# Mutating a minibinder against a PEGA domain-containing protein

The target is a PEGA domain-containing protein from a Verrucomicrobiales bacterium, and the sequence may cover just one domain.

Target sequence: MILSLTEQEQLDLYRFLAELGKAGPFDATKTGVARTWRLLPGTHRVEQYGIEKIVQEGFEKKWSNHVLGAGNNAGWKLLPARVNGDLPAEDITELTAVGRHVGLVHVFAGTHFEKQKAGNVTFKLPAGVKADAWIDGKPLGRANAFTAEVVAGKHRMVLRLDAKALPKALRLESDSVVFLNE

Starting minibinder, 66 residues: SRLRELFERAIELVREMAREFGVDPEEVERIGRKSIEEAESPPQLNVMIDQLAYFRHQLRRRLRRR

Predicted complex (target, then binder):
Amino acid sequence: MILSLTEQEQLDLYRFLAELGKAGPFDATKTGVARTWRLLPGTHRVEQYGIEKIVQEGFEKKWSNHVLGAGNNAGWKLLPARVNGDLPAEDITELTAVGRHVGLVHVFAGTHFEKQKAGNVTFKLPAGVKADAWIDGKPLGRANAFTAEVVAGKHRMVLRLDAKALPKALRLESDSVVFLNE
Amino acid sequence: SRLRELFERAIELVREMAREFGVDPEEVERIGRKSIEEAESPPQLNVMIDQLAYFRHQLRRRLRRR
Repeated sequence: MILSLTEQEQLDLYRFLAELGKAGPFDATKTGVARTWRLLPGTHRVEQYGIEKIVQEGFEKKWSNHVLGAGNNAGWKLLPARVNGDLPAEDITELTAVGRHVGLVHVFAGTHFEKQKAGNVTFKLPAGVKADAWIDGKPLGRANAFTAEVVAGKHRMVLRLDAKALPKALRLESDSVVFLNE
Repeated sequence: SRLRELFERAIELVREMAREFGVDPEEVERIGRKSIEEAESPPQLNVMIDQLAYFRHQLRRRLRRR
């Protein structure tokens, strides 16, 4: 165990586990926000597969590191948001290496949600933030907020972000769905 | 049931963290299970699973920087 946690990190883990789900520094935040994201840097190779493949490849089996069959390095990577629902730009940048990829134009961010009964769903990004969005591969356009009709069941949402103008924190809210931790 | 499914997922994640970070699996699971057993609803368990995933990610990040 040569690259294990320090003693302080072990104590932090024990304390965290003891306080899981409780008020405090790890307190639960509001429901209705996406917290489980998968990120895909829009490298030149990824973009060549085309938007249809990118937005369709986001379901369970396609969230693996082997997305698109373009070698083992182009896959979507799990990035959890903070407990309050914010996904900071610095975390996105670190995971996707946006600052190290010359010419990177987009970052794709995927998340899952469930709708209990077929019907209208609505989503909102932070004030002043716009992104292109797809639900189950169907385009919703570029906007700050989105409305769509979906059947009951599990769905996948993908956002396309400008890599050179990432929002300070990515945050996706909805009062009409249950976001999944898949 | 949905509650049981989420409970088992939360416990499994705690076990994975113990293995991944080389900490005492018996103690880690005992502490985590005690907290997870207090959940009374699927939304509470979903939040706990999100908290676990976040903390796991931060620990991985810290280890990578070392």

The target's site includes a largely hydrophobic stretch formed by Leu5, Leu13, Tyr14, Phe16, Leu17 and Leu20. It extends over Phe26, Thr31 and Arg35 to a strand bearing Leu79 and Pro80, and to the acidic Asp91 and Glu94. The binder has three helices, with helix 3 supplying most of the interface.

All structures and binding outcomes here are computed, not measured. Each round mutates the baseline, the best design so far, and only improvements carry forward.

## Round 1: F21K

The F21K variant is predicted to bind far less avidly than the baseline. Binder Phe21, in helix 1, rests against target Leu5, whereas the lysine variant cannot be placed reliably on the target. A charge is probably a poor substitute for a ring in this hydrophobic setting.

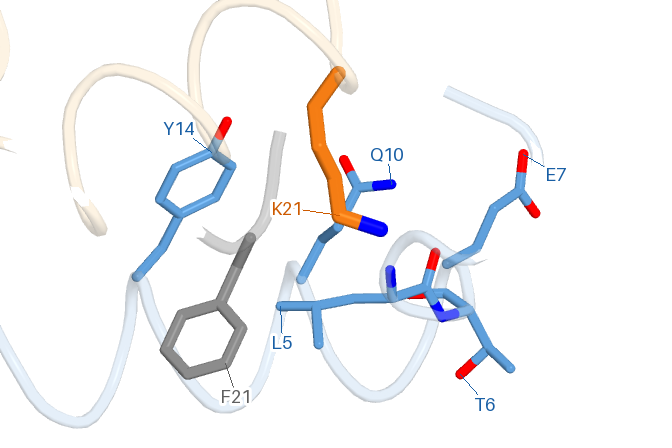
F21K, with the variant laid onto the earlier design's pose, shows the old side chain in gray, the new in orange, and target Leu5, Gln10 and Tyr14 in blue. These views use one predicted model apiece and draw its polar contacts as dashes; the text follows the consensus of the predictions, so the two can differ.

## Round 2: N46T

For N46T, predicted binding is on par with the baseline. Binder Asn46, in helix 3, hydrogen-bonds to target Asn181, which the shorter threonine only grazes. Gains elsewhere may compensate: binder Arg62 forms a salt bridge with target Asp12, and binder Arg66 hydrogen-bonds to the backbone of target Ser4. Asparagine stays.

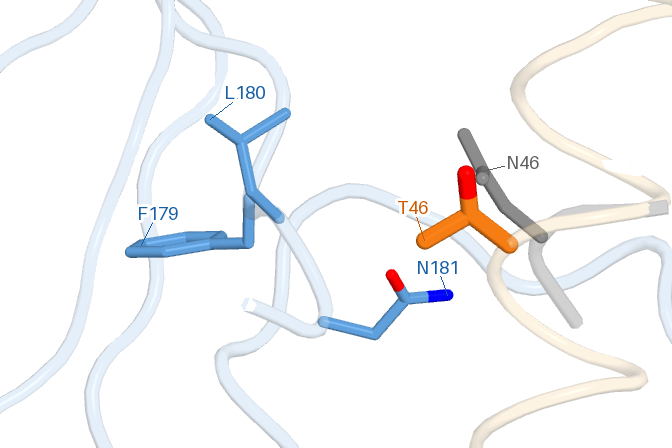
N46T beside target Phe179, Leu180 and Asn181.

## Round 3: I31F and M48K

The mutations are I31F and M48K, and the predicted effect is a far looser hold. Binder Ile31, in helix 2, meets target Tyr14, Leu17 and Ala18, while binder Met48, in helix 3, covers target Leu20 and Gly21. The variant has no dependable bound arrangement. Either extra bulk or a new charge could disturb this nonpolar surface, but their effects cannot be separated.

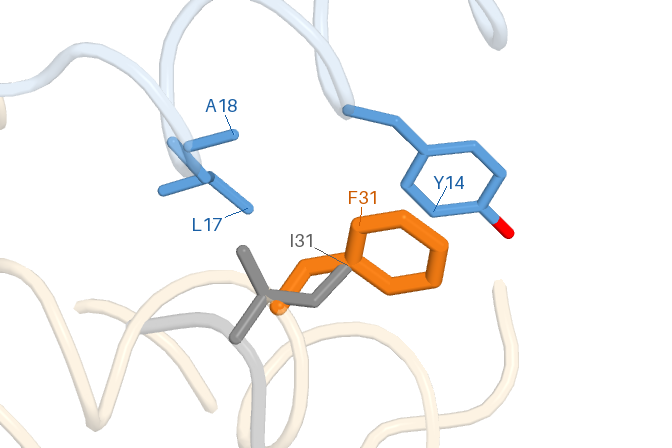
I31F beside target Tyr14, Leu17 and Ala18.

## Round 4: V28L and H57W

In the prediction, the variant with V28L and H57W looks like a better binder than the baseline. In helix 2, binder Leu28 keeps valine's contacts with target Tyr14 and Leu17 and adds Leu13. In helix 3, binder Trp57 keeps histidine's contacts with target Leu79 and Pro80 and adds Asp91.

Elsewhere, binder Val14 now meets target Leu17, binder Pro43 meets target Thr31, and binder Val23 trades target Leu5, Gln10 and Leu13 for Tyr14. The larger side chains plausibly fill the interface better, though neither can be credited alone. Both enter the baseline.

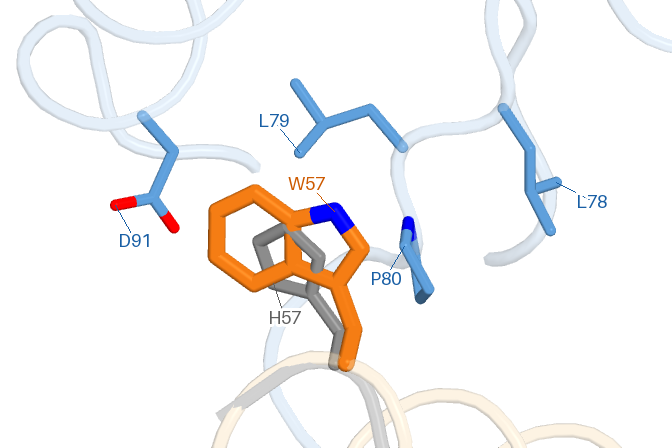
H57W beside target Leu79, Pro80 and Asp91.

## Round 5: F55M

Once F55M is introduced, predicted binding becomes far weaker. Binder Phe55, in helix 3, lies against target Asp12, Leu13 and Phe16. Methionine retains only Phe16 of these, while reaching target Phe26. Binder Val14 also leaves target Leu17, and binder Pro43 and Val47 leave target Thr31, suggesting a disturbance beyond the mutated position.

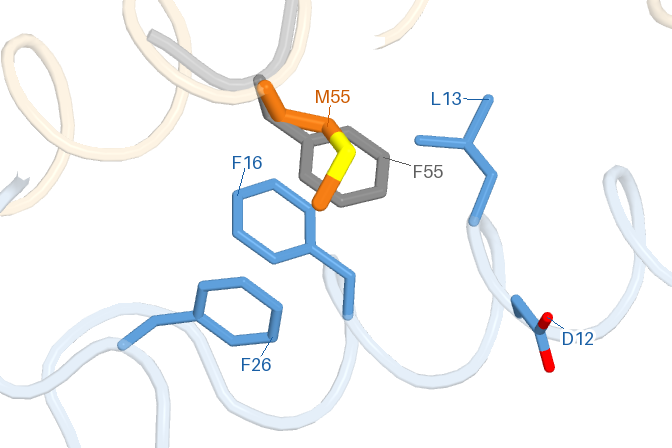
F55M beside target Asp12, Leu13, Phe16 and Phe26.

## Round 6: F55N

The F55N variant is expected to bind less avidly than the baseline. Asparagine keeps target Phe16 but gives up Asp12 and Leu13, and the packing on target Thr31 again disappears. Binder Asp50 exchanges a hydrogen bond to target Thr36 for a salt bridge with Arg35. A polar amide may suit this hydrophobic patch poorly, although that does not explain why methionine fares worse.

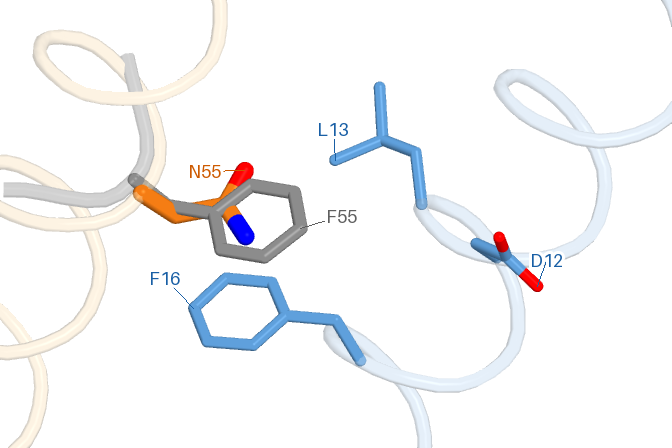
F55N beside target Asp12, Leu13 and Phe16.

## Round 7: P43K

For P43K, computed binding is weaker than that of the baseline. At binder position 43, early in helix 3, both proline and lysine touch target Thr31, but the variant loses binder Val47's contact with that residue. Proline's rigid ring may help position the start of the helix.

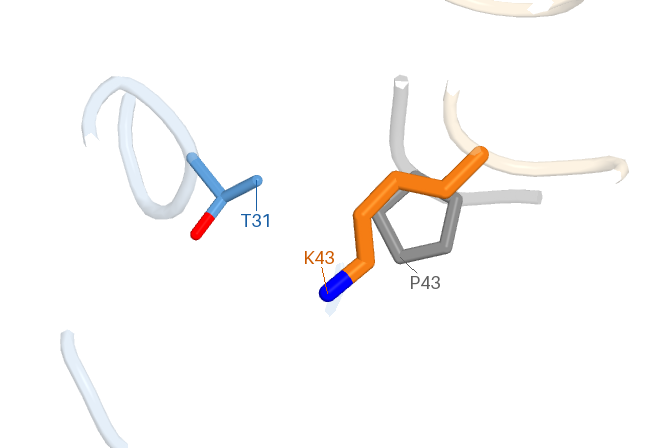
P43K beside target Thr31.

## Round 8: E20F and P43M

The mutations are E20F and P43M, and the modelled hold is far looser. Binder Glu20, in helix 1, just brushes target Leu3, and phenylalanine finds no consistent partner. Binder Met43 keeps proline's contact with target Thr31, while binder Arg62 loses a salt bridge to target Asp12. An exposed aromatic ring or the loss of proline could be costly, but neither is isolated here.

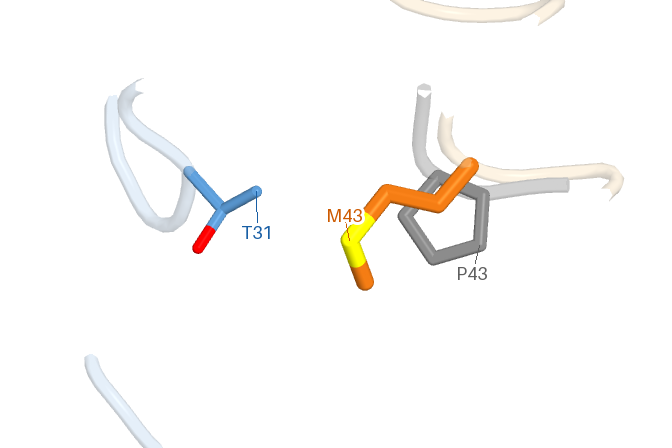
P43M beside target Thr31.

## Round 9: V14Y

As modelled, V14Y looks like a far worse binder than the baseline. Binder Tyr14, in helix 1, touches target Leu17 just as valine does. However, binder Val23 separates from the target's own Tyr14, and binder Ile36 from target Leu20. The large ring may crowd its neighbours out of place.

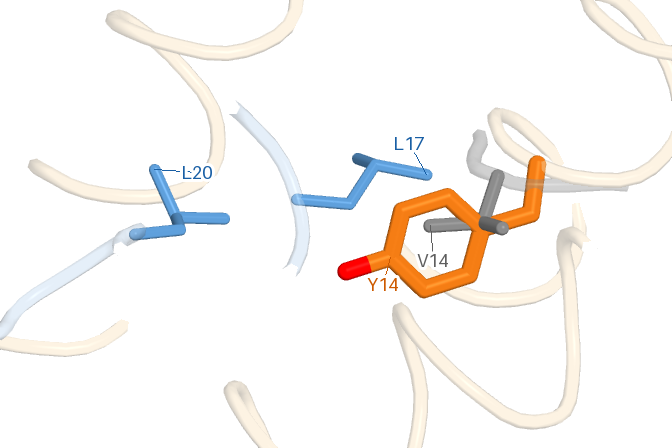
V14Y beside target Leu17 and Leu20.

## Round 10: V23I

With V23I in place, the design is predicted to become a far weaker binder. Binder Val23, in the loop after helix 1, sits against target Tyr14, whereas isoleucine only skims target Leu5, Leu13 and Tyr14. Binder Glu27, Ile31 and Val47 lose target Tyr14, Ala18 and Thr31, respectively. The loop seems to have little room for even one more carbon.

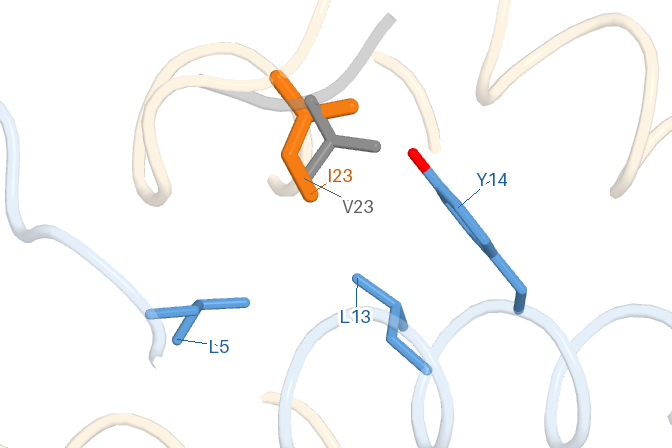
V23I beside target Leu5, Leu13 and Tyr14.

## Round 11: G32R

The G32R variant is expected to bind far less avidly than the baseline. Binder Gly32, in helix 2, makes marginal contact with target Leu17. With arginine, the complex is too uncertain to interpret. A long, charged side chain probably fits badly beside that leucine.

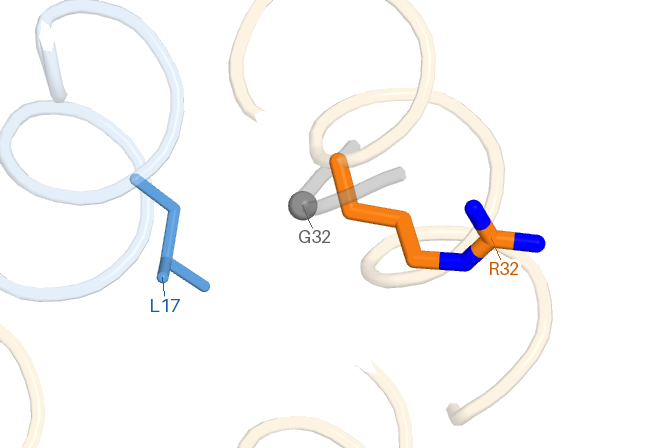
G32R beside target Leu17.

## Round 12: F55I

For F55I, predicted binding is stronger than that of the baseline. Binder Ile55 keeps target Phe16 but loses Asp12 and Leu13. Binder Gln51, Leu52 and Arg62 also lose interactions with target Asp27, Phe16 and Asp12, respectively, so the contacts do not explain the gain. Perhaps a compact, branched hydrophobe fits better than an aromatic ring, flexible methionine or polar asparagine. F55I joins the baseline.

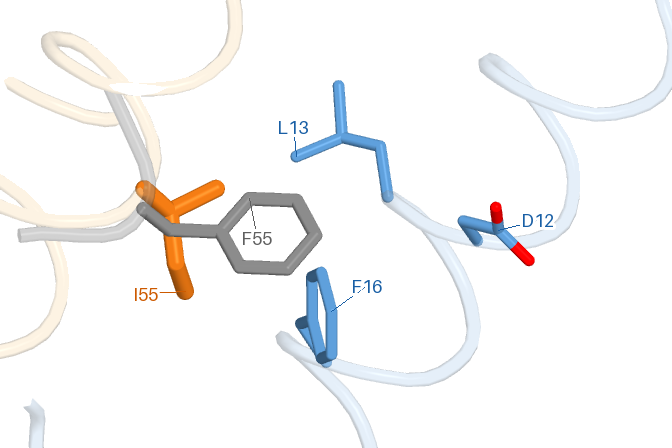
F55I beside target Asp12, Leu13 and Phe16.

## Round 13: Q51H

The mutation is Q51H, and the predicted hold is tighter. Binder Gln51, in helix 3, contacts target Leu20, Phe26 and Val83 and hydrogen-bonds to the Phe26 backbone. Histidine keeps that packing, adds target Phe16 and Arg35, and bonds to the backbone of target Asp27 instead. Its flat, polar ring plausibly fills the pocket while still satisfying a backbone group.

Binder Leu52 also regains target Phe16, and binder Arg2 forms a salt bridge with target Glu114, although binder Arg61 approaches the like-charged target Arg82. Q51H carries forward.

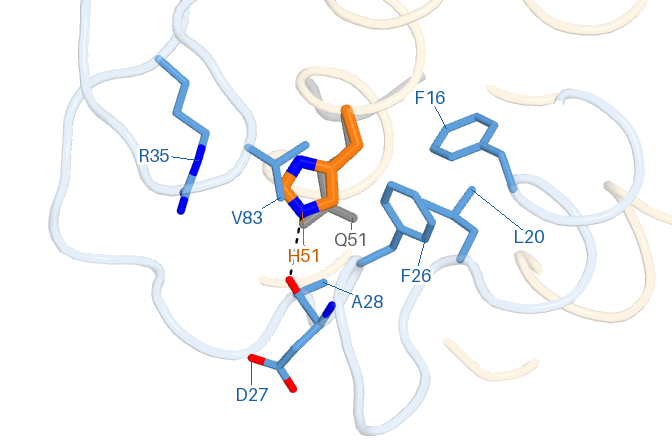
Q51H among target Phe16, Leu20, Phe26, Asp27, Arg35 and Val83.

## Round 14: R65H

In the prediction, R65H looks like neither a better nor a worse binder. Binder Arg65, late in helix 3, forms a salt bridge with target Glu94, which histidine hardly reaches. That bridge may be dispensable because binder Arg61 and Arg64 also pair with this glutamate in the baseline. Arginine stays.

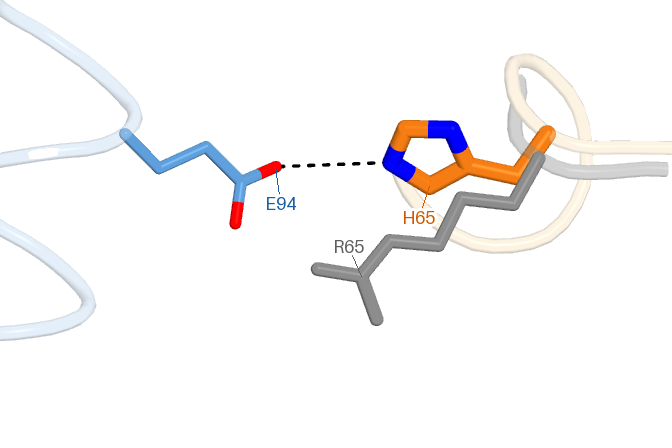
R65H beside target Glu94.

## Round 15: L28I

Once L28I is introduced, computed binding becomes neither tighter nor weaker. Both isomers at binder position 28 contact target Leu13, Tyr14 and Leu17, suggesting that either branching pattern serves. Binder Val23 shifts from target Tyr14 to Gln10, and binder Val14 loses target Leu17, without evident cost. Leucine stays.

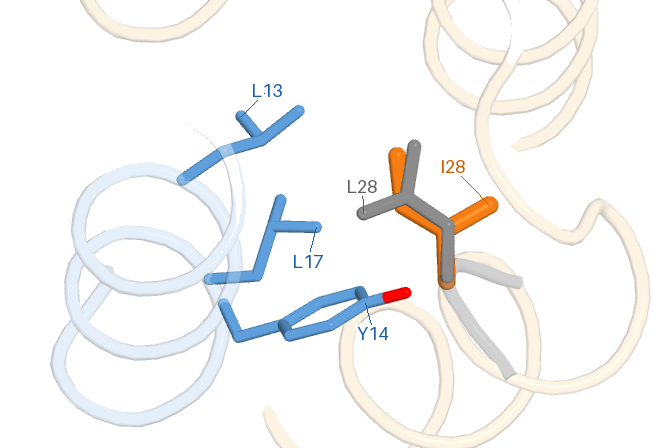
L28I beside target Leu13, Tyr14 and Leu17.

## Round 16: G32V

The G32V variant is predicted to bind far less avidly than the baseline. Binder Val32 engages target Leu17 more fully than glycine does, but binder Val14, Ile36 and His51 lose target Leu17, Leu20 and Phe16, respectively. Since arginine also fares badly, lack of space is the likely common cause.

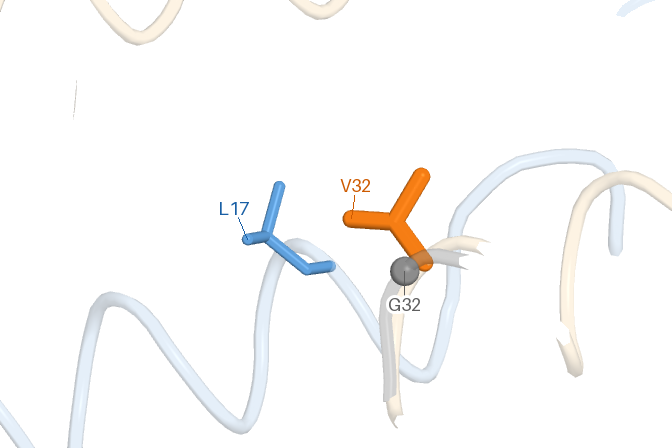
G32V beside target Leu17.

## The final design and what the target favors

The best design carries V28L, Q51H, F55I and H57W, and is predicted to bind far better than the start.

Final sequence: SRLRELFERAIELVREMAREFGVDPEELERIGRKSIEEAESPPQLNVMIDHLAYIRWQLRRRLRRR

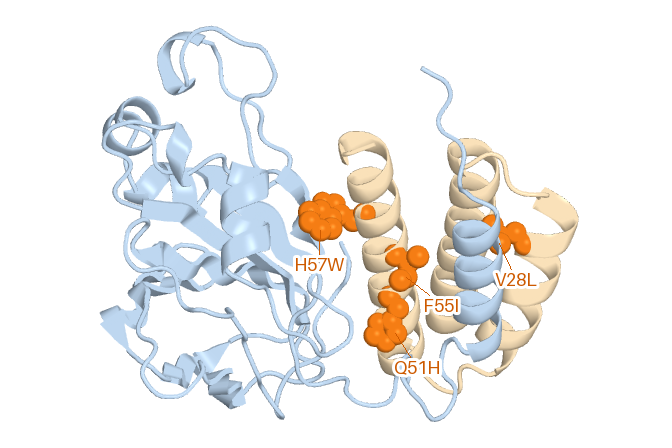
The final complex, with the target pale blue, the binder pale orange, and side chains that differ from the start as orange spheres.

The predictions favor close hydrophobic coverage of the target from Leu5 to Leu20. On the binder, this comes from Phe21, small valines at 14 and 23, leucine or isoleucine at 28, Ile31, Met48 and a branched Ile55. They also favor a polar ring, binder His51, in the pocket by target Phe26, and binder Trp57 over target Leu79 and Pro80, though tryptophan is tested only alongside Leu28. Arginines near the binder's end complement target Glu9, Asp91 and Glu94, while the polar contacts of binder Asn46 and Arg65 each appear replaceable.

The predictions disfavor charge at binder position 21, added bulk at 14, 23 or 32, methionine or asparagine at 55, and replacement of Pro43. On this target, they tend to reward side chains that fit the available space, and a new contact can cost more in neighbouring packing than it gains.